The target, a WbqC-like protein from Bacteroidota: MSAVCLSTAYLAPVSYYCKLYAFDTIQLEACENYQKQTYRNRCRIATANGIQELTVPVEKSPTPKILTRDIRISDHGNWRHLHWNAFVSAYNMSPFFEYYADDFAPFYEKKYTFLIDYNEALQHLICNLIDLRPQIIRTETYEANLPNDFRNVFHPRHPHDDPSFHPQSYYQVFREKYGFLPDLSIVDLLFNMGPEALPVLSDSCRQTDNADRPLSPQKQAASR

The starting design, a helical minibinder of 63 residues: ETKLERMLKSMREMVLFLLESAIEKYSKDGSKKKELEKAKRGYEMVKKMSGEEAYIFYFKHMR

The site comprises three stretches of the target: Asn92 to Tyr99, Ser169 to Glu176, and Asn192 to Glu196. Every target residue discussed is numbered above 90, so lower numbers always belong to the binder. The binder's first helix lies across nonpolar side chains such as Pro95, Phe96 and Met193 and the ring of Tyr171, with acidic Glu98 nearby. Its third helix and tail meet the target's Glu196.

Nothing here is measured in a laboratory: the structures and all effects on binding are a model's predictions. Each variant is compared with the working design, meaning the best so far.

We begin with glutamate in place of Lys3 and isoleucine in place of Ser10, a pair predicted to be damaging. Both sit in the first helix. Lys3 rests against the target's Glu98, so glutamate brings two negative charges together. Isoleucine touches Met93 and Pro95 but cannot keep serine's hydrogen bond to the backbone of Ser94. Either swap could be responsible, and neither is kept.

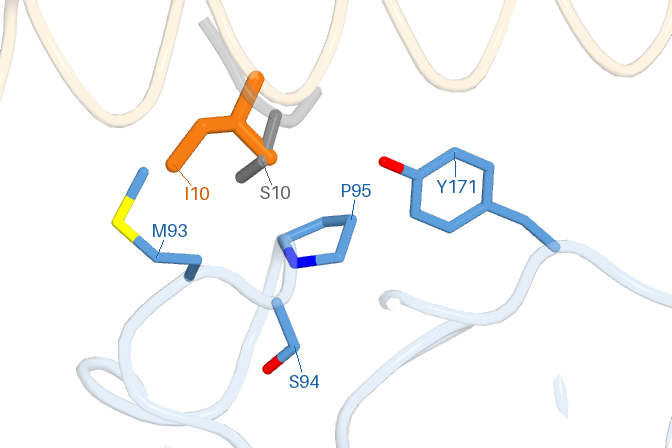
Isoleucine in place of Ser10 near Met93, Ser94, Pro95 and Tyr171, with the old side chain gray, the new one orange and target residues blue. Throughout, dashed lines are the polar contacts of just the one model drawn; only those that persist from model to model count as bonds in the text.

With leucine in place of Arg6, the modelled interaction gets stronger. Arginine has a hydrogen bond to the target's Asn92, a salt bridge with Glu98 and contact with Met93, whereas leucine only grazes Met93. The benefit may come from its neighbours: Met7 now reaches Pro95, and Ser10 meets Tyr171 and moves its hydrogen bond to the backbone of Met93. This variant becomes the working design.

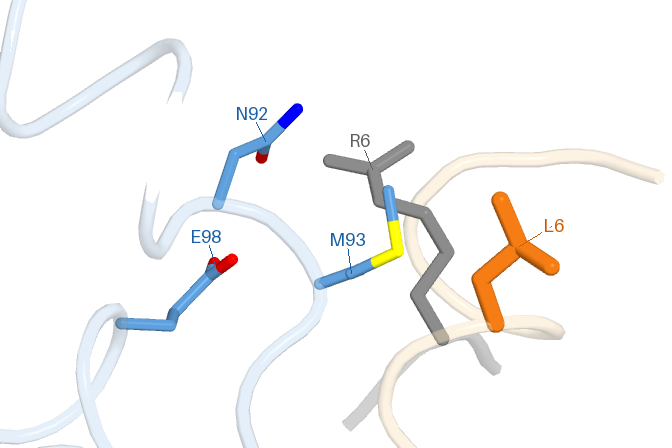
Leucine in place of Arg6, beside the target's Asn92, Met93 and Glu98.

Isoleucine in place of Ser10, now by itself, comes out far behind in the prediction. It lies against the target's Met93 and Pro95, but has no hydroxyl to bond with the Met93 backbone. The binder's Glu13 also loses its hold on Tyr171. Nonpolar contact seems a poor substitute for this hydrogen bond.

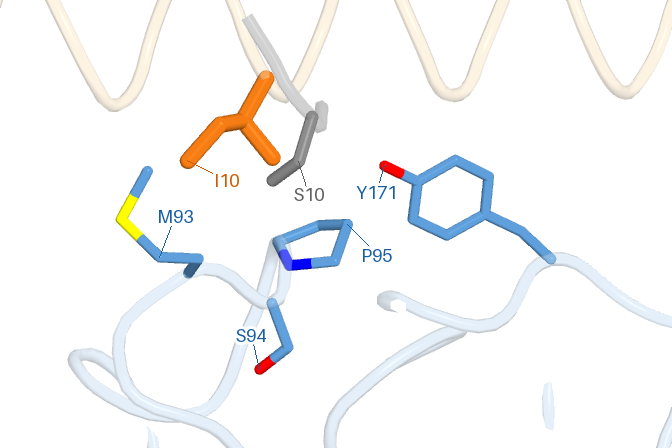
Isoleucine in place of Ser10, among the target's Met93, Ser94, Pro95 and Tyr171.

Phenylalanine in place of Leu6 is predicted to be tolerated, with little change either way. The ring makes fuller contact with the target's Met93 than leucine does, yet this brings no evident benefit, and leucine stays.

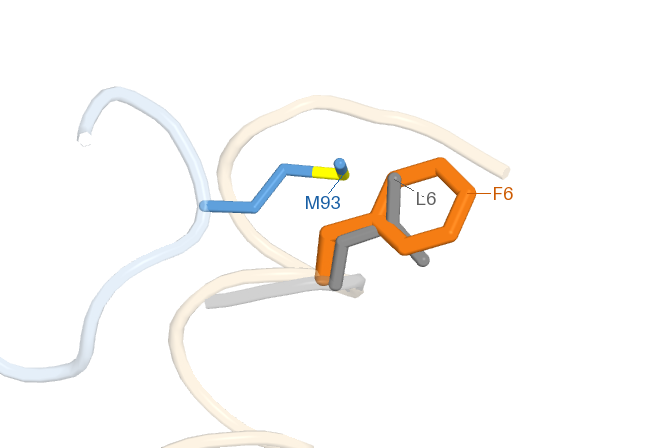
Phenylalanine in place of Leu6, next to the target's Met93.

A variant with isoleucine in place of Glu13 and glutamate in place of Met14 is much less likely to bind, by the model. In the working design, Glu13 hydrogen-bonds to the target's Tyr171, and Met14 nestles among Pro95, Phe96, Tyr171 and Met193. The variant cannot be placed reliably, so its contacts are unknown. Burying a charge in that nonpolar patch is plausibly costly, but so is losing the hydrogen bond.

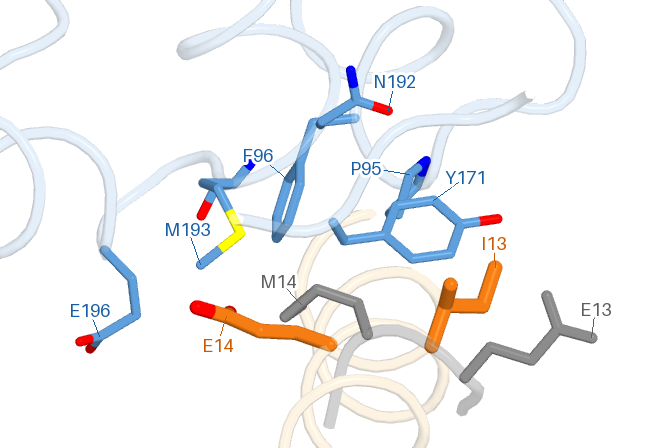
Isoleucine in place of Glu13 and glutamate in place of Met14, with the target's Pro95, Phe96, Tyr171 and Met193.

Leucine in place of Ser10 makes the modelled interaction much weaker. It touches the target from Met93 to Pro95, but the backbone hydrogen bond disappears, as does the bond from Glu13 to Tyr171. Two differently shaped hydrocarbons fare alike here, which suggests that the missing polar group matters.

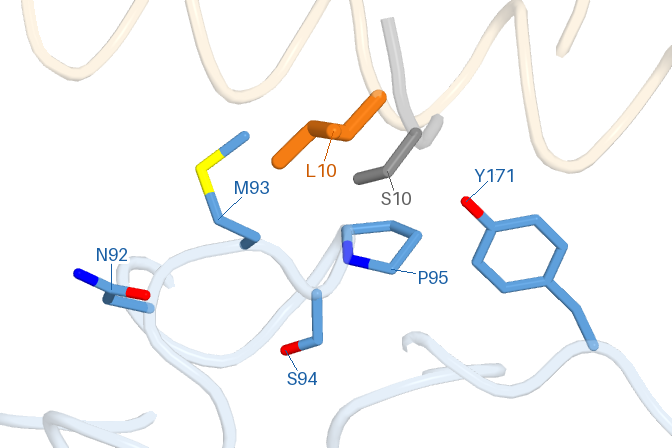
Leucine in place of Ser10, beside the target's Asn92 to Pro95 and Tyr171.

Tyrosine in place of Met7, together with glutamine in place of Met11, is predicted to be severely damaging. Tyrosine keeps the contact with the target's Pro95. Glutamine gains a hydrogen bond to that proline's backbone but gives up methionine's contact with Phe96. Losing nonpolar cover for this ring may be the cost, though the two swaps cannot be separated.

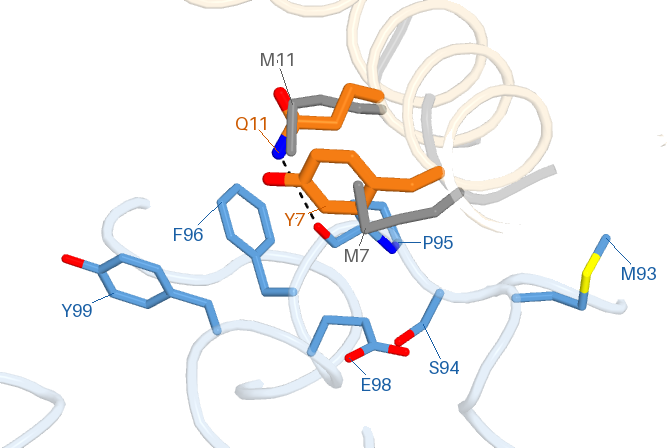
Tyrosine in place of Met7 and glutamine in place of Met11, near the target's Pro95, Phe96 and Glu98.

Tyrosine in place of Met14 falls far behind in the prediction. It retains methionine's partners and adds a hydrogen bond to the backbone of the target's Met193. However, Tyr171 loses both its contact with Ser10 and its bond to Glu13. A bulky, rigid ring may disturb neighbours that flexible methionine accommodates.

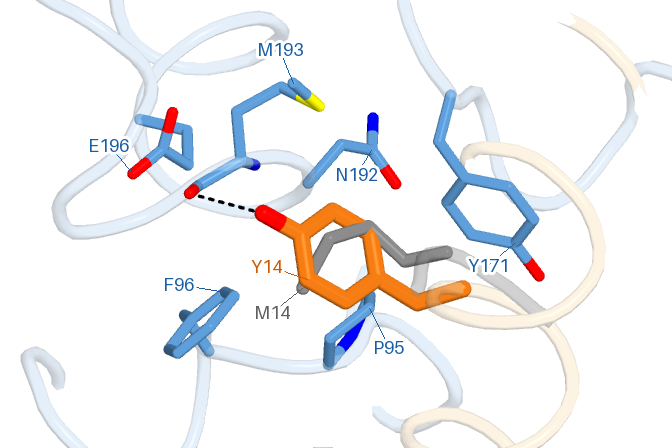
Tyrosine in place of Met14, among the target's Pro95, Phe96, Tyr171 and Met193.

Threonine in place of Ser10 leaves the modelled interaction about as strong as before. It preserves the bond to the target's Met93 backbone and the contacts with Pro95 and Tyr171. Threonine branches like isoleucine but carries a hydroxyl, so branching alone is unlikely to explain isoleucine's result. The working design keeps serine.

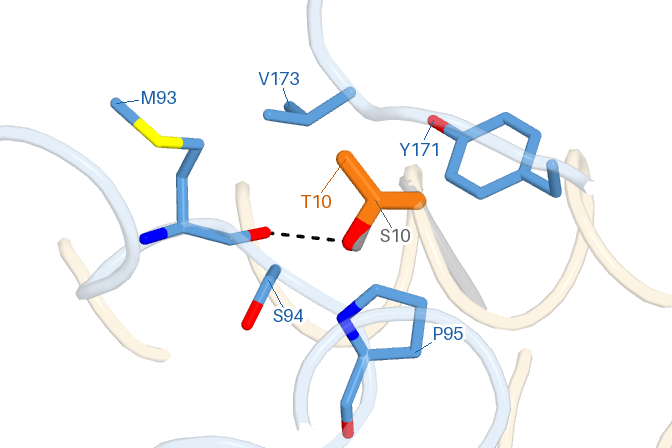
Threonine in place of Ser10, with the target's Met93, Pro95, Tyr171 and Val173.

With leucine in place of Met7, the design is far less likely to bind, by the model. Methionine rests on the target's Pro95, while leucine only brushes Ser94, Pro95 and Glu98, and Ser10 loses touch with Tyr171. The shorter, forked side chain may lack the necessary reach, although these modest changes hardly explain so large an effect.

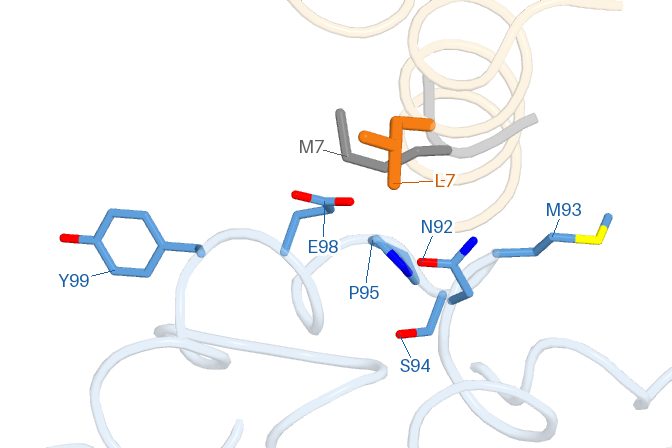
Leucine in place of Met7, near the target's Ser94, Pro95 and Glu98.

Leucine in place of Lys3, combined with arginine in place of Met7, is predicted to be advantageous. Lys3 at this stage hydrogen-bonds to the target's Asn92, and leucine trades that bond for added contact with Met93. Arginine leaves methionine's partner, Pro95, to form a salt bridge with Glu98 and hydrogen bonds to the side chain and backbone of Asn92. Its long, positively charged side chain seems well suited to this polar edge, but the credit belongs to the pair. Both swaps enter the working design.

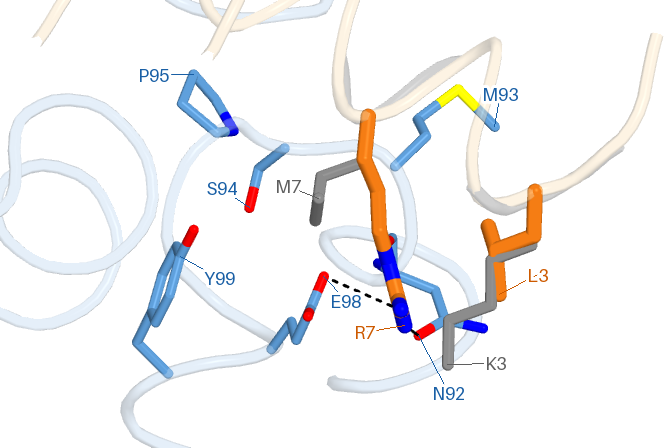
Leucine in place of Lys3 and arginine in place of Met7, beside the target's Asn92, Met93 and Glu98.

Asparagine in place of Ser10 comes out roughly level in the prediction. Its amide maintains the bond to the target's Met93 backbone and forms another to Tyr171, while Glu13 loses its own bond to that tyrosine. The gain and loss may cancel, and serine remains.

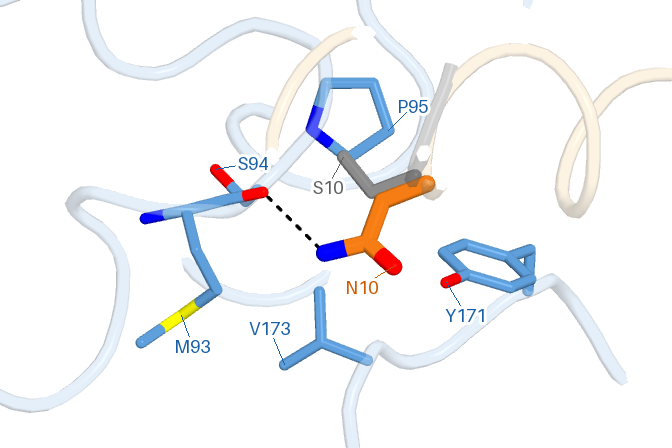
Asparagine in place of Ser10, among the target's Met93, Pro95, Tyr171 and Val173.

The next variant has lysine in place of Tyr55, in the third helix, and the modelled interaction gets stronger. Tyrosine lies against the target's Phe96 and Pro195 and hydrogen-bonds to Glu196, whereas lysine bonds to Tyr99. Glu196 gains a hydrogen bond from the binder's Tyr58 and contact with Leu18, though it loses a salt bridge with Arg63. This exchange of partners may matter as much as lysine's own bond. The swap is carried forward.

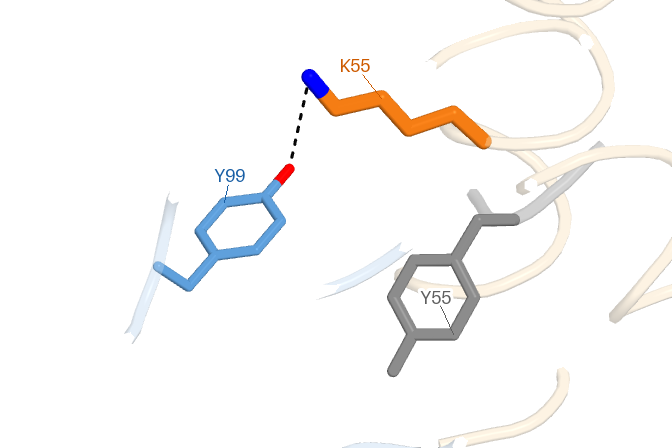
Lysine in place of Tyr55 near the target's Tyr99, with the old binder laid onto the new pose.

Tyrosines in place of both Arg7 and Ser10 are predicted to be highly damaging. The swaps remove arginine's links to the target's Asn92 and Glu98 and serine's bond to the Met93 backbone. No dependable arrangement of the complex emerges, so crowding by the rings is only a possible explanation.

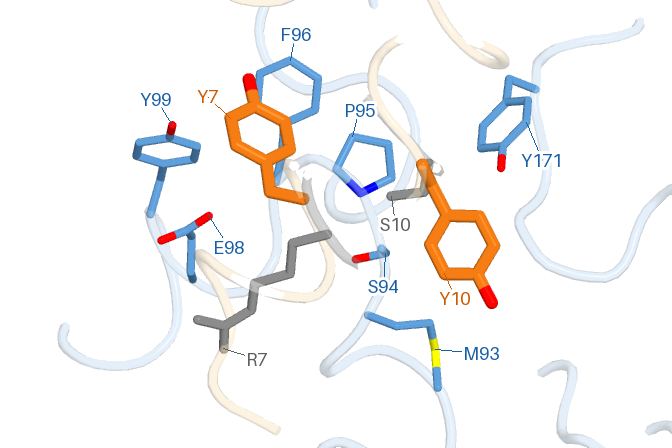
Tyrosines in place of Arg7 and Ser10, laid onto the earlier design's pose near the target's Met93, Pro95, Glu98 and Tyr171.

Glutamine in place of Phe17 makes binding much less likely, by the model. The phenylalanine, in the first helix, covers the target's Ser169, Tyr170 and Tyr171. The variant adopts a different pose, with glutamine touching Lys110 and bonding to the backbone of Lys111. This suggests that the ring helps hold the binder at its site.

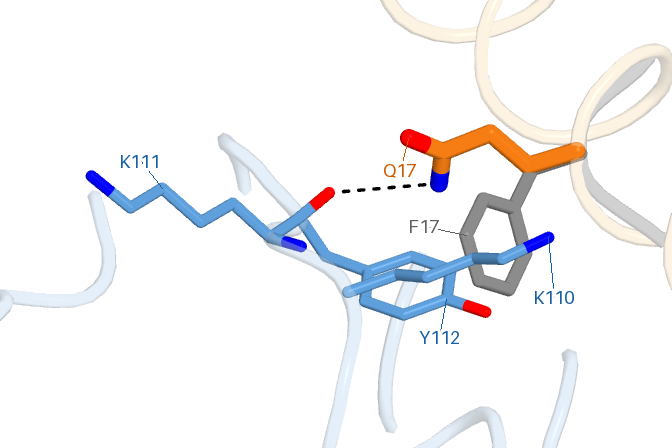
Glutamine in place of Phe17 near the target's Lys110, Lys111 and Tyr112, with the old binder laid onto the new pose.

With tryptophan in place of Glu13 and glutamine in place of Phe17, the modelled interaction gets far weaker. Both original residues engage the target's Tyr171, but the binder now shifts, and neither replacement finds a lasting partner. A ring at position 13 apparently cannot make up for the one lost at 17.

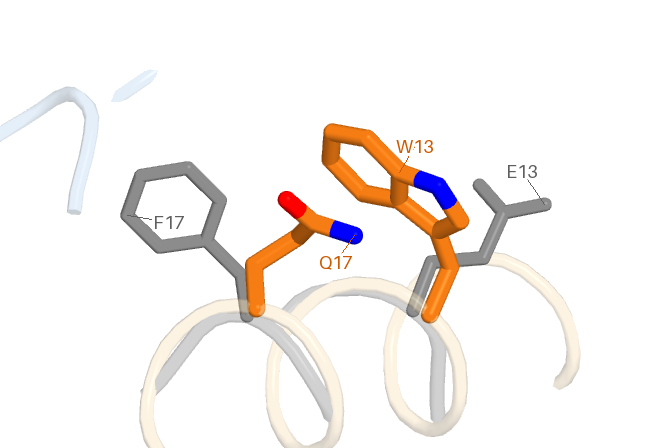
Tryptophan in place of Glu13 and glutamine in place of Phe17, with the old binder laid onto the new pose and no target residue near enough to draw.

The best design overall carries leucine in place of Lys3, leucine in place of Arg6, arginine in place of Met7 and lysine in place of Tyr55. It comes out far ahead of the start in the prediction, and its interface is modelled with confidence.

Its sequence: ETLLELRLKSMREMVLFLLESAIEKYSKDGSKKKELEKAKRGYEMVKKMSGEEAKIFYFKHMR

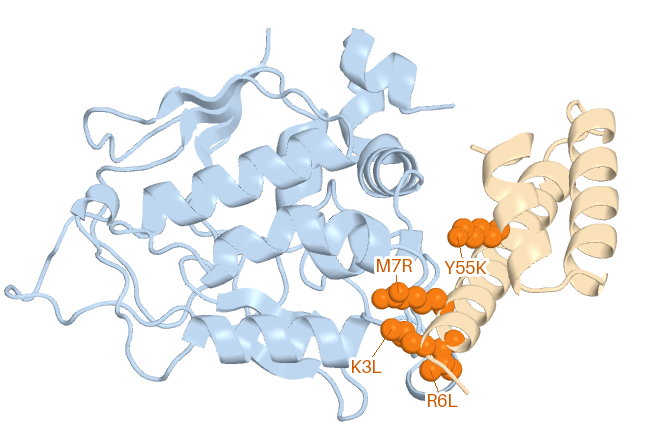
The final complex, with the target pale blue, the binder pale orange and side chains that differ from the start as orange spheres.

Against this target, the predictions favor a first helix with a nonpolar centre: Met11 and Met14 over the target's Pro95 and Phe96, and Phe17 against the loop bearing Tyr171, to which Glu13 adds a hydrogen bond. Binder position 10 calls for a small polar side chain that can bond to the Met93 backbone, whether serine, threonine or asparagine. Leucine or phenylalanine suits position 6, and Leu3 with Arg7 suits the edge formed by Asn92, Met93 and Glu98. In the third helix, the favored arrangement has Lys55 reaching Tyr99 and Tyr58 engaging Glu196.

The predictions argue against leucine or isoleucine at binder position 10, leucine at 7, tyrosine at 14 and glutamine at 17. Glutamate at 3 or 14, tyrosine at 7 or 10, glutamine at 11 and the loss of Glu13 are also suspect, though each appears only in a paired swap.